Mutating a minibinder against a fungal kinase

The target is a non-specific serine/threonine protein kinase from Suillus fuscotomentosus.

Target sequence: MDKVPVRVDGRFRLGDILESGSYTVVYRAQNIIKDVAVAVKLEPIAHSSSVQREYNILKHLEGSVGIPCVIWFGRESMYHALVLDLLGPSLHNLFLAHNQKFSLNMVVNIGDQLLSHLEYIHSHNYVHGDIKPQNVVVGLGNLKDTAFIIDSLWSPHFEYLLGCIMSIEVEA

Starting binder: MDDDDEDLESLIEYFKYTRKKYKDYLSPSFFKYFKEVQILLFKLLFDDFDEDFIEEFIEDFLD

Predicted structure:
């Protein structure tokens, strides 16, 4: 594995690993200028362009609550790097924490948000293929009650997105 | 105990409401994910049911 850069775009200092896939790794990172945390997804340029595809999809869907905002995308050393808002724990992680119980009101609120997000995604000719507790996260701070669908873009299920890609390429 | 029964009834009513709300506005491909959302919500509210039971229960309400 080639040496991982210390910084991305001069301003995003990489820290702990949040998630690892076959060819991609997601890091917690610090924007050293604004002093806020972000998420940075790295993928070796020599391997594939799945991070480029994720960037294009997120930019197309940009502007709706529950879709992660893209902060930056580019090349750093031998990697493509995608910088996103840092989000909170998954519903799976919250459920595994013994002090986290879901009330009926919270469950209904999550349901309303997820169906609204799916309606939005489908109206833009995308299909999300893997809705499960591991793929739904909450926000941080004042967004702690907001649900976000983290796409299978961070998951080995990208084969389902190949079908969606045939639908999506109209706007790239 | 009684709270679990009331929560189940309320969740069923929520599923019926949302099915009616989205019936006329969504493509057939959306209904695939509608079931996935229902399964997810059921698991969040009731941890002690296995997935096969949840799927069978929900299929009765999709007919």
């Amino acid at each position: 594995m080639d040496k991982v850069p210390v910084r991305v775009d001069g301003r995003f200092r990489l820290g702990d690993i949040l998630e690892s896939g076959s060819y991609t790794v997601v890091y917690r990172a610090q924007n050293i200028i604004k002093d806020v945390a972000v998420a940075v997804k790295l993928e070796p340029i020599a391997h594939s362009s799945s991070v480029q595809r994720e960037y294009n999809i997120l930019k197309h869907l940009e502007g709706s609550v529950g879709i992660p905002c893209v902060i930056w995308f580019g090349r750093e050393s031998m990697y493509h790097a995608l910088v996103l808002d840092l989000l909170g724990p998954s519903l799976h992680n919250l459920f595994l924490a013994h002090n986290q119980k879901f009330s009926l009101n919270m469950v209904v609120n999550i349901g309303d948000q997820l169906l609204s997000h799916l309606e939005y995604i489908h109206s833009h000719n995308y299909v999300h293929g893997d809705i499960k507790p591991q793929n739904v996260v909450v926000g941080l701070g004042n967004l702690k009650d907001t649900a976000f669908i983290i796409d299978s873009l961070w998951s080995p299920h990208f084969e389902y997105l190949l079908g969606c890609i045939m639908s999506i390429e109209v706007e790239a | 105990m009684d709270d679990d029964d009331e929560d189940l009834e309320s969740l069923i009513e929520y599923f019926k409401y949302t099915r009616k709300k989205y019936k006329d506005y969504l493509s057939p491909s959306f209904f695939k994910y509608f079931k996935e959302v229902q399964i997810l919500l059921f698991k969040l509210l009731f941890d002690d049911f296995d997935e096969d039971f949840i799927e069978e229960f929900i299929e009765d309400f999709l007919d």

All structures and binding outcomes here are computed predictions, with no measurements behind them.

Q: Binder F30, in the second helix, rests against target L115, L118 and H122. How would F30L change the interaction?

A: It is predicted to strengthen it, and this variant becomes the current lead. Leucine keeps target H122 and trades the two leucines for H157 and Y160, an exchange that does not by itself explain the gain.

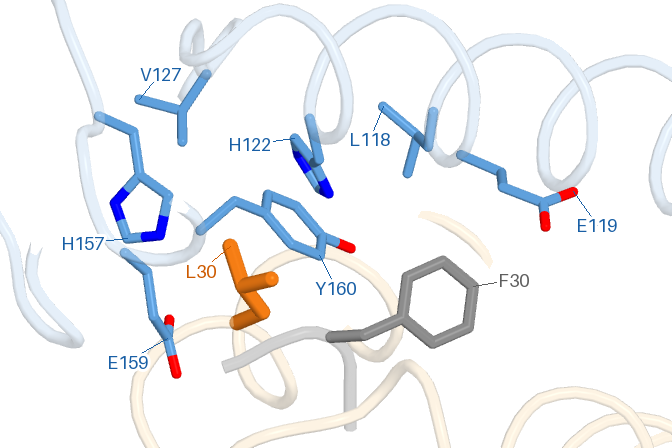
F30L near target L118, H122, H157 and Y160, with the old side chain gray, the new one orange and target residues blue. Each close-up shows one of several predicted models, with close polar atoms joined by dashes; the text follows the consensus of the predictions, so the two can differ.

Q: Binder loop residue S27 has no steady contact, S29 hydrogen-bonds to target E159, and L30 touches target H122, H157 and Y160. Is binding impaired by S27N, S29K and L30T?

A: No, predicted binding is preserved, and the lead stays. None of the new residues holds a lasting contact, which suggests that the old contacts are dispensable.

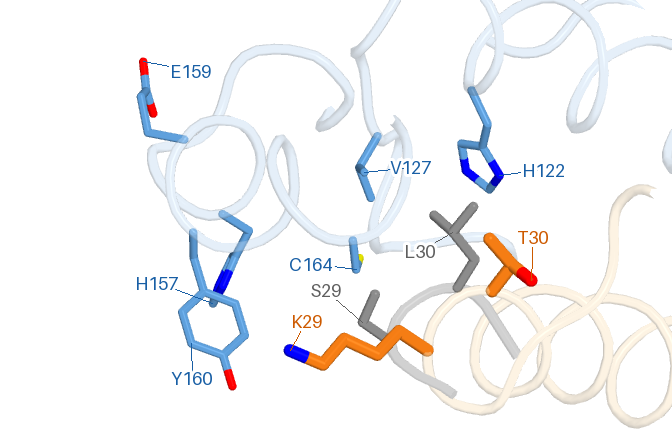
L30T and S29K near target H122, H157, E159 and Y160.

Q: Binder L40, in the second helix, meets target L114, I131, K132 and P133. Should I expect L40M to leave binding intact, or change it?

A: Expect a change for the worse. Methionine retains only target K132 and P133. Binder L45 gains target S103, but binder Y14 and E36 lose hydrogen bonds to the target backbone at V108 and I131, respectively. Leucine's branched shape probably fits better.

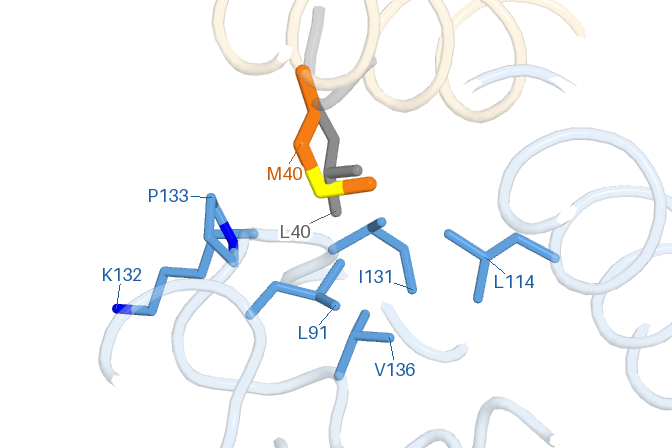
L40M near target L114, I131, K132 and P133.

Q: Binder S10 touches target L104, Y33 lies against target H122, V127 and G129, and L41 meets target V107, I110 and G111. If S10Q, Y33W and L41F were the only differences from the current lead, would binding remain the same?

A: No, it is predicted to fall sharply, and the binder cannot be placed reliably. The larger side chains may crowd the interface, though none can be singled out.

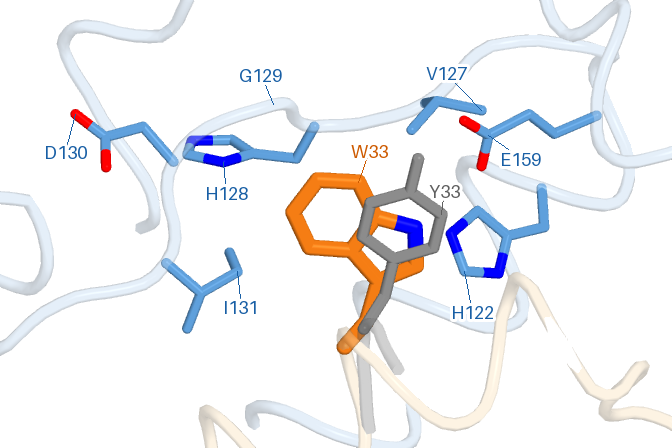
Y33W near target H122, V127 and G129.

Q: Binder S10 touches target L104, and L45 touches target L104 and V107. Binder loop residue Y25 contacts target E119, H122 and Y160, hydrogen-bonding to H122 and the backbone of L118 and E119. How would S10T, Y25A and L45M change the interaction?

A: They would weaken it, by prediction. T10 and M45 keep the same partners, but A25 makes no steady contact and binder L44 loses target I110. Removing the tyrosine's network is a plausible cause, though it is not tested alone.

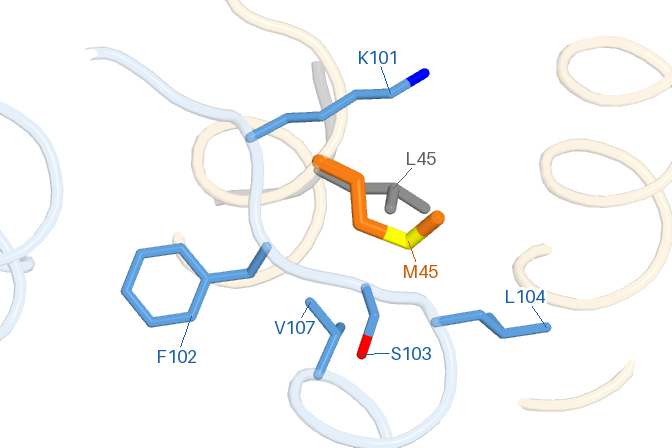
L45M near target L104 and V107.

Q: Binder S29, early in the second helix, hydrogen-bonds to target E159. Is binding impaired by S29G?

A: No, modelled binding is preserved, and the lead keeps its serine. Glycine loses the hydrogen bond, which apparently contributes little.

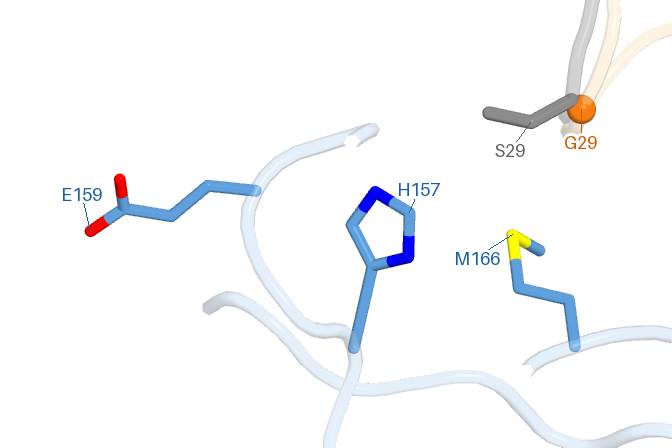
S29G near target H157, E159 and M166.

Q: Binder Y33 touches target H122, V127 and G129, E36 hydrogen-bonds to the target's I131 backbone, and L40 meets target L114 and I131 through P133. Should I expect Y33L, E36Y and L40V to leave binding intact, or change it?

A: Expect a large change for the worse, with no dependable bound structure. All three positions face the same target loop, so changing them together may undo the hold on it.

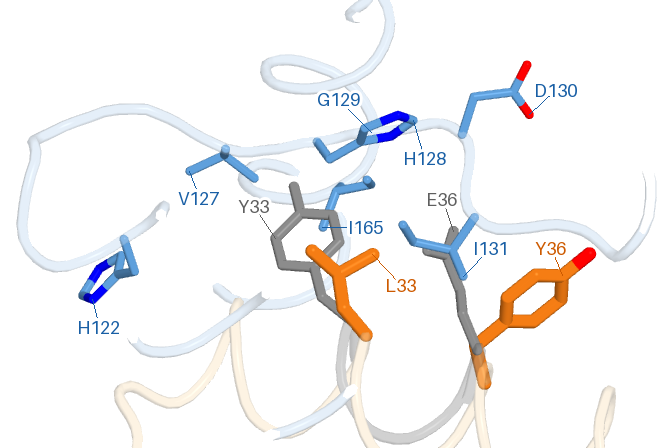
Y33L and E36Y near target H122, V127, G129 and I131.

Q: Binder L45, late in the second helix, rests on target L104 and V107. If L45F were the only difference from the current lead, would binding remain the same?

A: No, computed binding decreases. The ring adds target S103, and binder L11 replaces S10 against target L104, while binder Y25 and L44 lose packing against target E119 and I110, respectively. The extra bulk seems to shift the binder's seating.

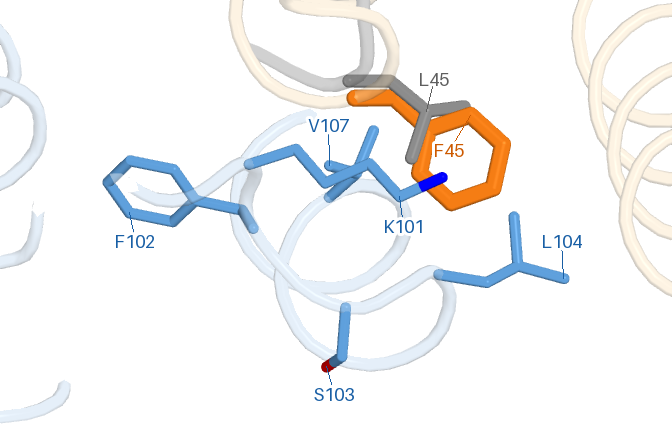
L45F near target S103, L104 and V107.

Q: Binder L41, in the second helix, sits against a target helix at V107, I110 and G111. How would L41D change the interaction?

A: It is predicted to weaken it greatly, and no reliable complex emerges. Aspartate probably pays heavily for shedding water against a nonpolar patch that offers its charge no partner.

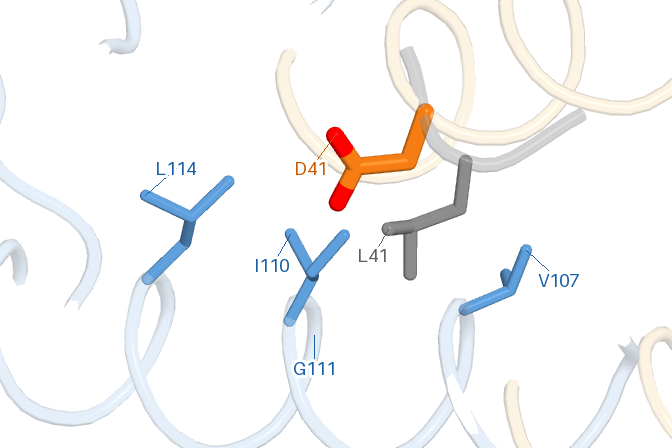
L41D, overlaid on the earlier design's pose, near target V107, I110 and G111.

Q: Binder L41 touches target V107, I110 and G111, L45 touches target L104 and V107, and the binder's loop residue D47 touches target F95. Is binding impaired by L41Y, L45I and D47E?

A: Yes, predicted binding is severely impaired, and the binder's placement is uncertain. Tyrosine may be too large for the close approach to target G111, but the other mutations could contribute.

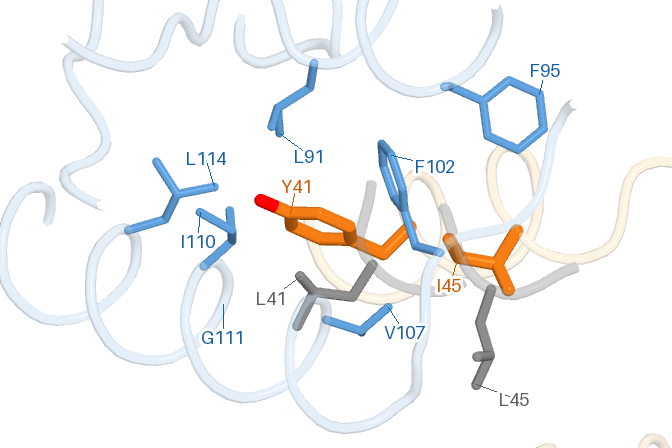
L41Y and L45I near target V107, I110 and G111.

Q: Binder V37, midway along the second helix, nestles among target L114, L115 and L118. Should I expect V37A to leave binding intact, or change it?

A: Expect it to become much worse, with no convincing bound arrangement. Removing two methyl groups likely leaves this central hydrophobic site underfilled.

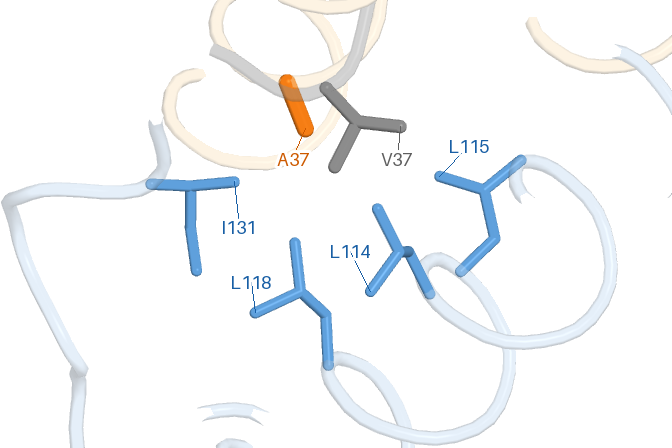
V37A, overlaid on the earlier design's pose, near target L114, L115 and L118.

Q: Binder Y14, in the first helix, lies over target G111 and hydrogen-bonds to target V108 and D112. Binder L30 touches target H122, H157 and Y160, and L41 touches target V107, I110 and G111. If Y14K, L30Q and L41M were the only differences from the current lead, would binding remain the same?

A: No, it is expected to drop steeply, and the modelled complex is unreliable. Losing the tyrosine's ring and hydroxyl may matter, as may reshaping position 41, but the effects cannot be separated.

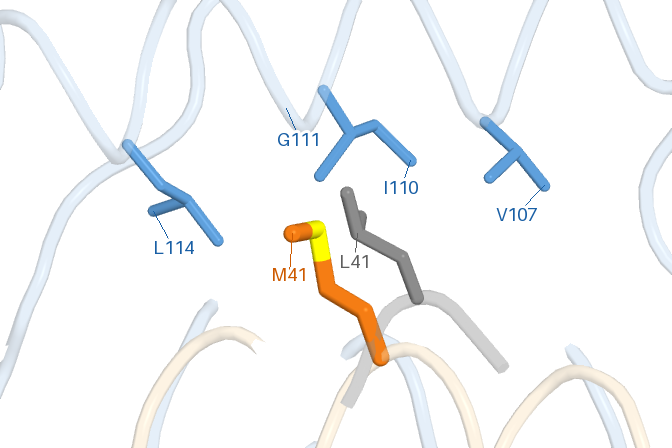
L41M, overlaid on the earlier design's pose, near target V107, I110 and G111.

Q: Binder S29 still hydrogen-bonds to target E159 in the current lead. How would S29N change the interaction?

A: By prediction it likely wouldn't change it, and the lead stays. Asparagine finds no steady partner, again suggesting that this bond is optional.

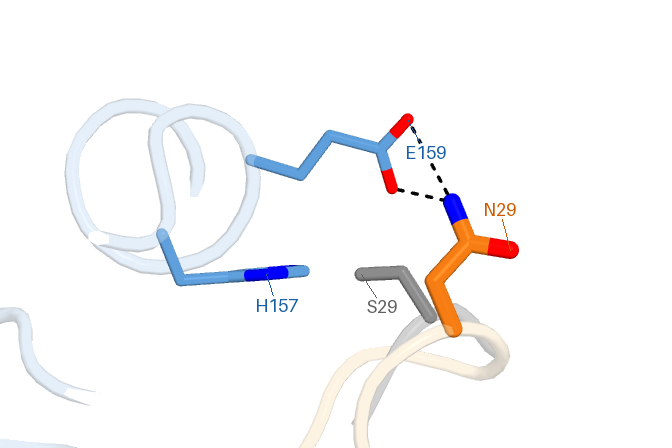
S29N near target H157 and E159.

Q: Binder V37 contacts target L114, L115 and L118. Is binding impaired by V37F?

A: Yes, modelled binding is greatly impaired. Phenylalanine trades target L118 for G111. Binder Y14 loses target G111 and its hydrogen bond to the V108 backbone, and binder Y25 stops packing against target E119. Together with V37A, this suggests a site sized for valine.

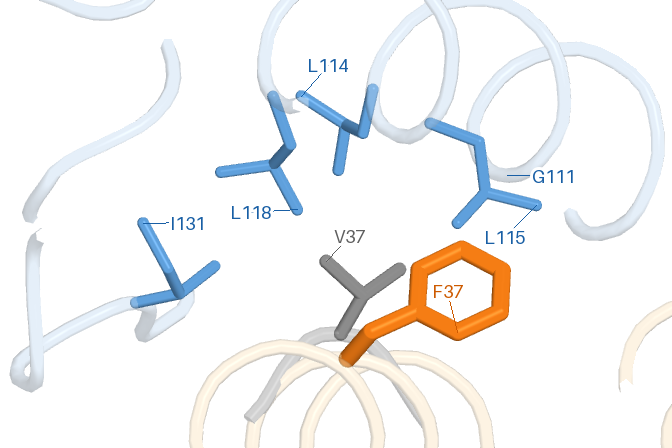
V37F near target G111, L114, L115 and L118.

Q: Binder L30 touches target H122, H157 and Y160, Y33 touches target H122, V127 and G129, and E36 hydrogen-bonds to the target's I131 backbone. Should I expect L30F, Y33E and E36Q to leave binding intact, or change it?

A: Expect a change for the better, and this variant becomes the current lead. The restored F30 meets target L118 and H122, and Q36 keeps the backbone bond. E33 fits among target L118, V127 and I131 and hydrogen-bonds to target H122 and the backbone of H128 and G129. A carboxylate suits histidine and backbone NH donors, which may explain the gain, although no variant isolates Y33E.

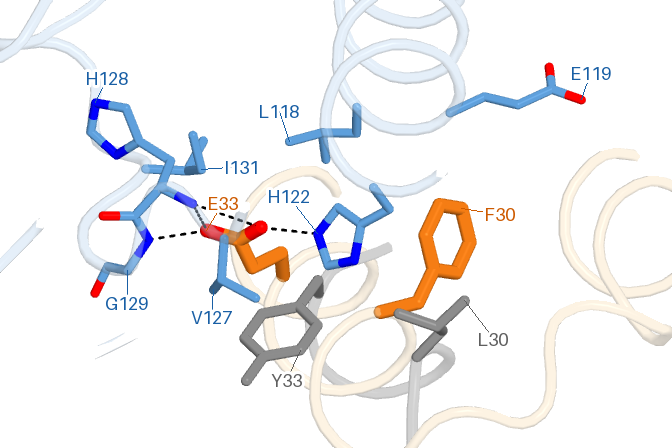
Y33E and L30F near target L118, H122, H128 and G129.

Q: Binder L40 now touches target L114, K132 and P133. If L40N were the only difference from the current lead, would binding remain the same?

A: No, predicted binding decreases. Asparagine keeps target P133 and bonds to the target's I131 backbone, but binder Q36 loses that same bond and binder L44 loses target L91. Hydrophobic contact seems to be sacrificed for a hydrogen bond that merely moves.

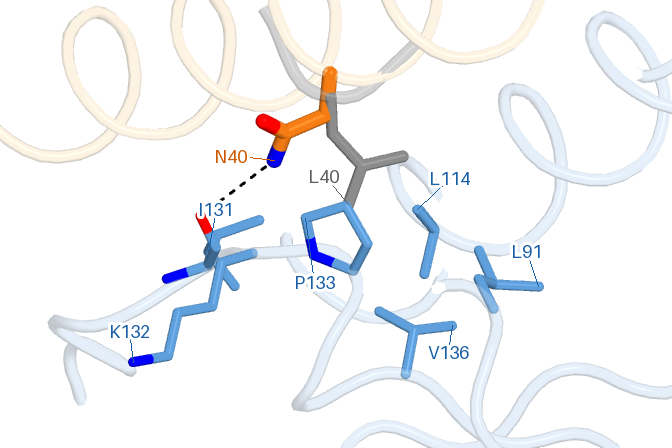
L40N near target L91, L114, I131 and P133.

Q: Binder S27, in the loop before the second helix, only grazes target E169. How would S27T change the interaction?

A: No real change is predicted, and the lead stays. Threonine makes no lasting contact, consistent with a peripheral position.

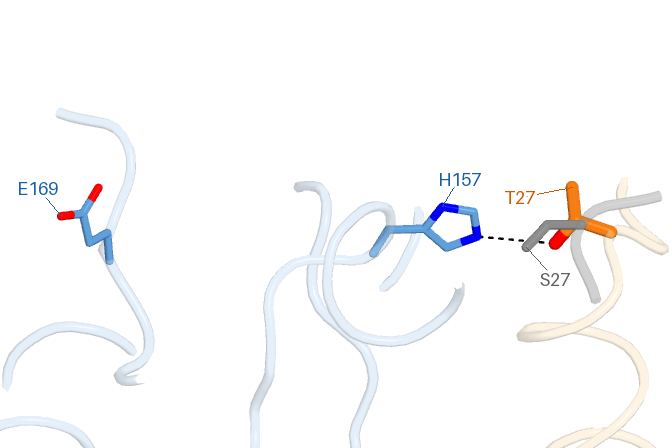
S27T near target H157 and E169.

Q: Binder Q36 hydrogen-bonds to the target's I131 backbone, V37 touches target L114 and L115, and D47 touches target F95. Is binding impaired by Q36L, V37A and D47M?

A: Yes, computed binding is impaired. L36 touches target I131 without the hydrogen bond, A37 keeps only target L114, and M47 adds target K101. V37A is a likely contributor, given its effect alone in the earlier lead, and the lost bond may also count.

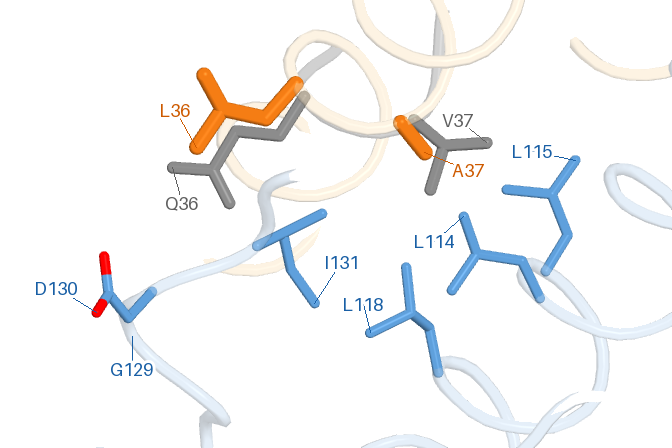
V37A and Q36L near target L114, L115 and I131.

The best design overall carries Y33E and E36Q, with position 30 back at phenylalanine. It is predicted to bind far better than the start, and its interface is modelled with confidence.

Final binder: MDDDDEDLESLIEYFKYTRKKYKDYLSPSFFKEFKQVQILLFKLLFDDFDEDFIEEFIEDFLD

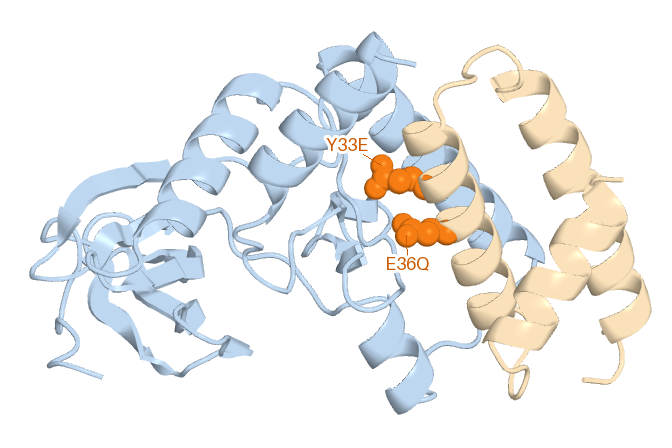
The final complex, with the target pale blue, the binder pale orange and side chains differing from the start as orange spheres.

The predictions favor closely fitting aliphatic side chains along the target's hydrophobic stretch from L104 to L118. Binder V37, L40, L41 and L45 supply them, with L44 alongside. They also favor keeping binder Y14 against target V108 and D112, and binder Y25 near target E119, though both are mutated only in combinations.

At target H122 and the loop from H128 to I131, the predictions favor hydrogen-bonding partners, here binder E33 and Q36. Binder positions 27 and 29 are tolerant, and position 30 accepts several side chains. The changes to avoid are alanine or phenylalanine at 37, methionine or asparagine at 40, aspartate and probably aromatic rings at 41, and phenylalanine at 45.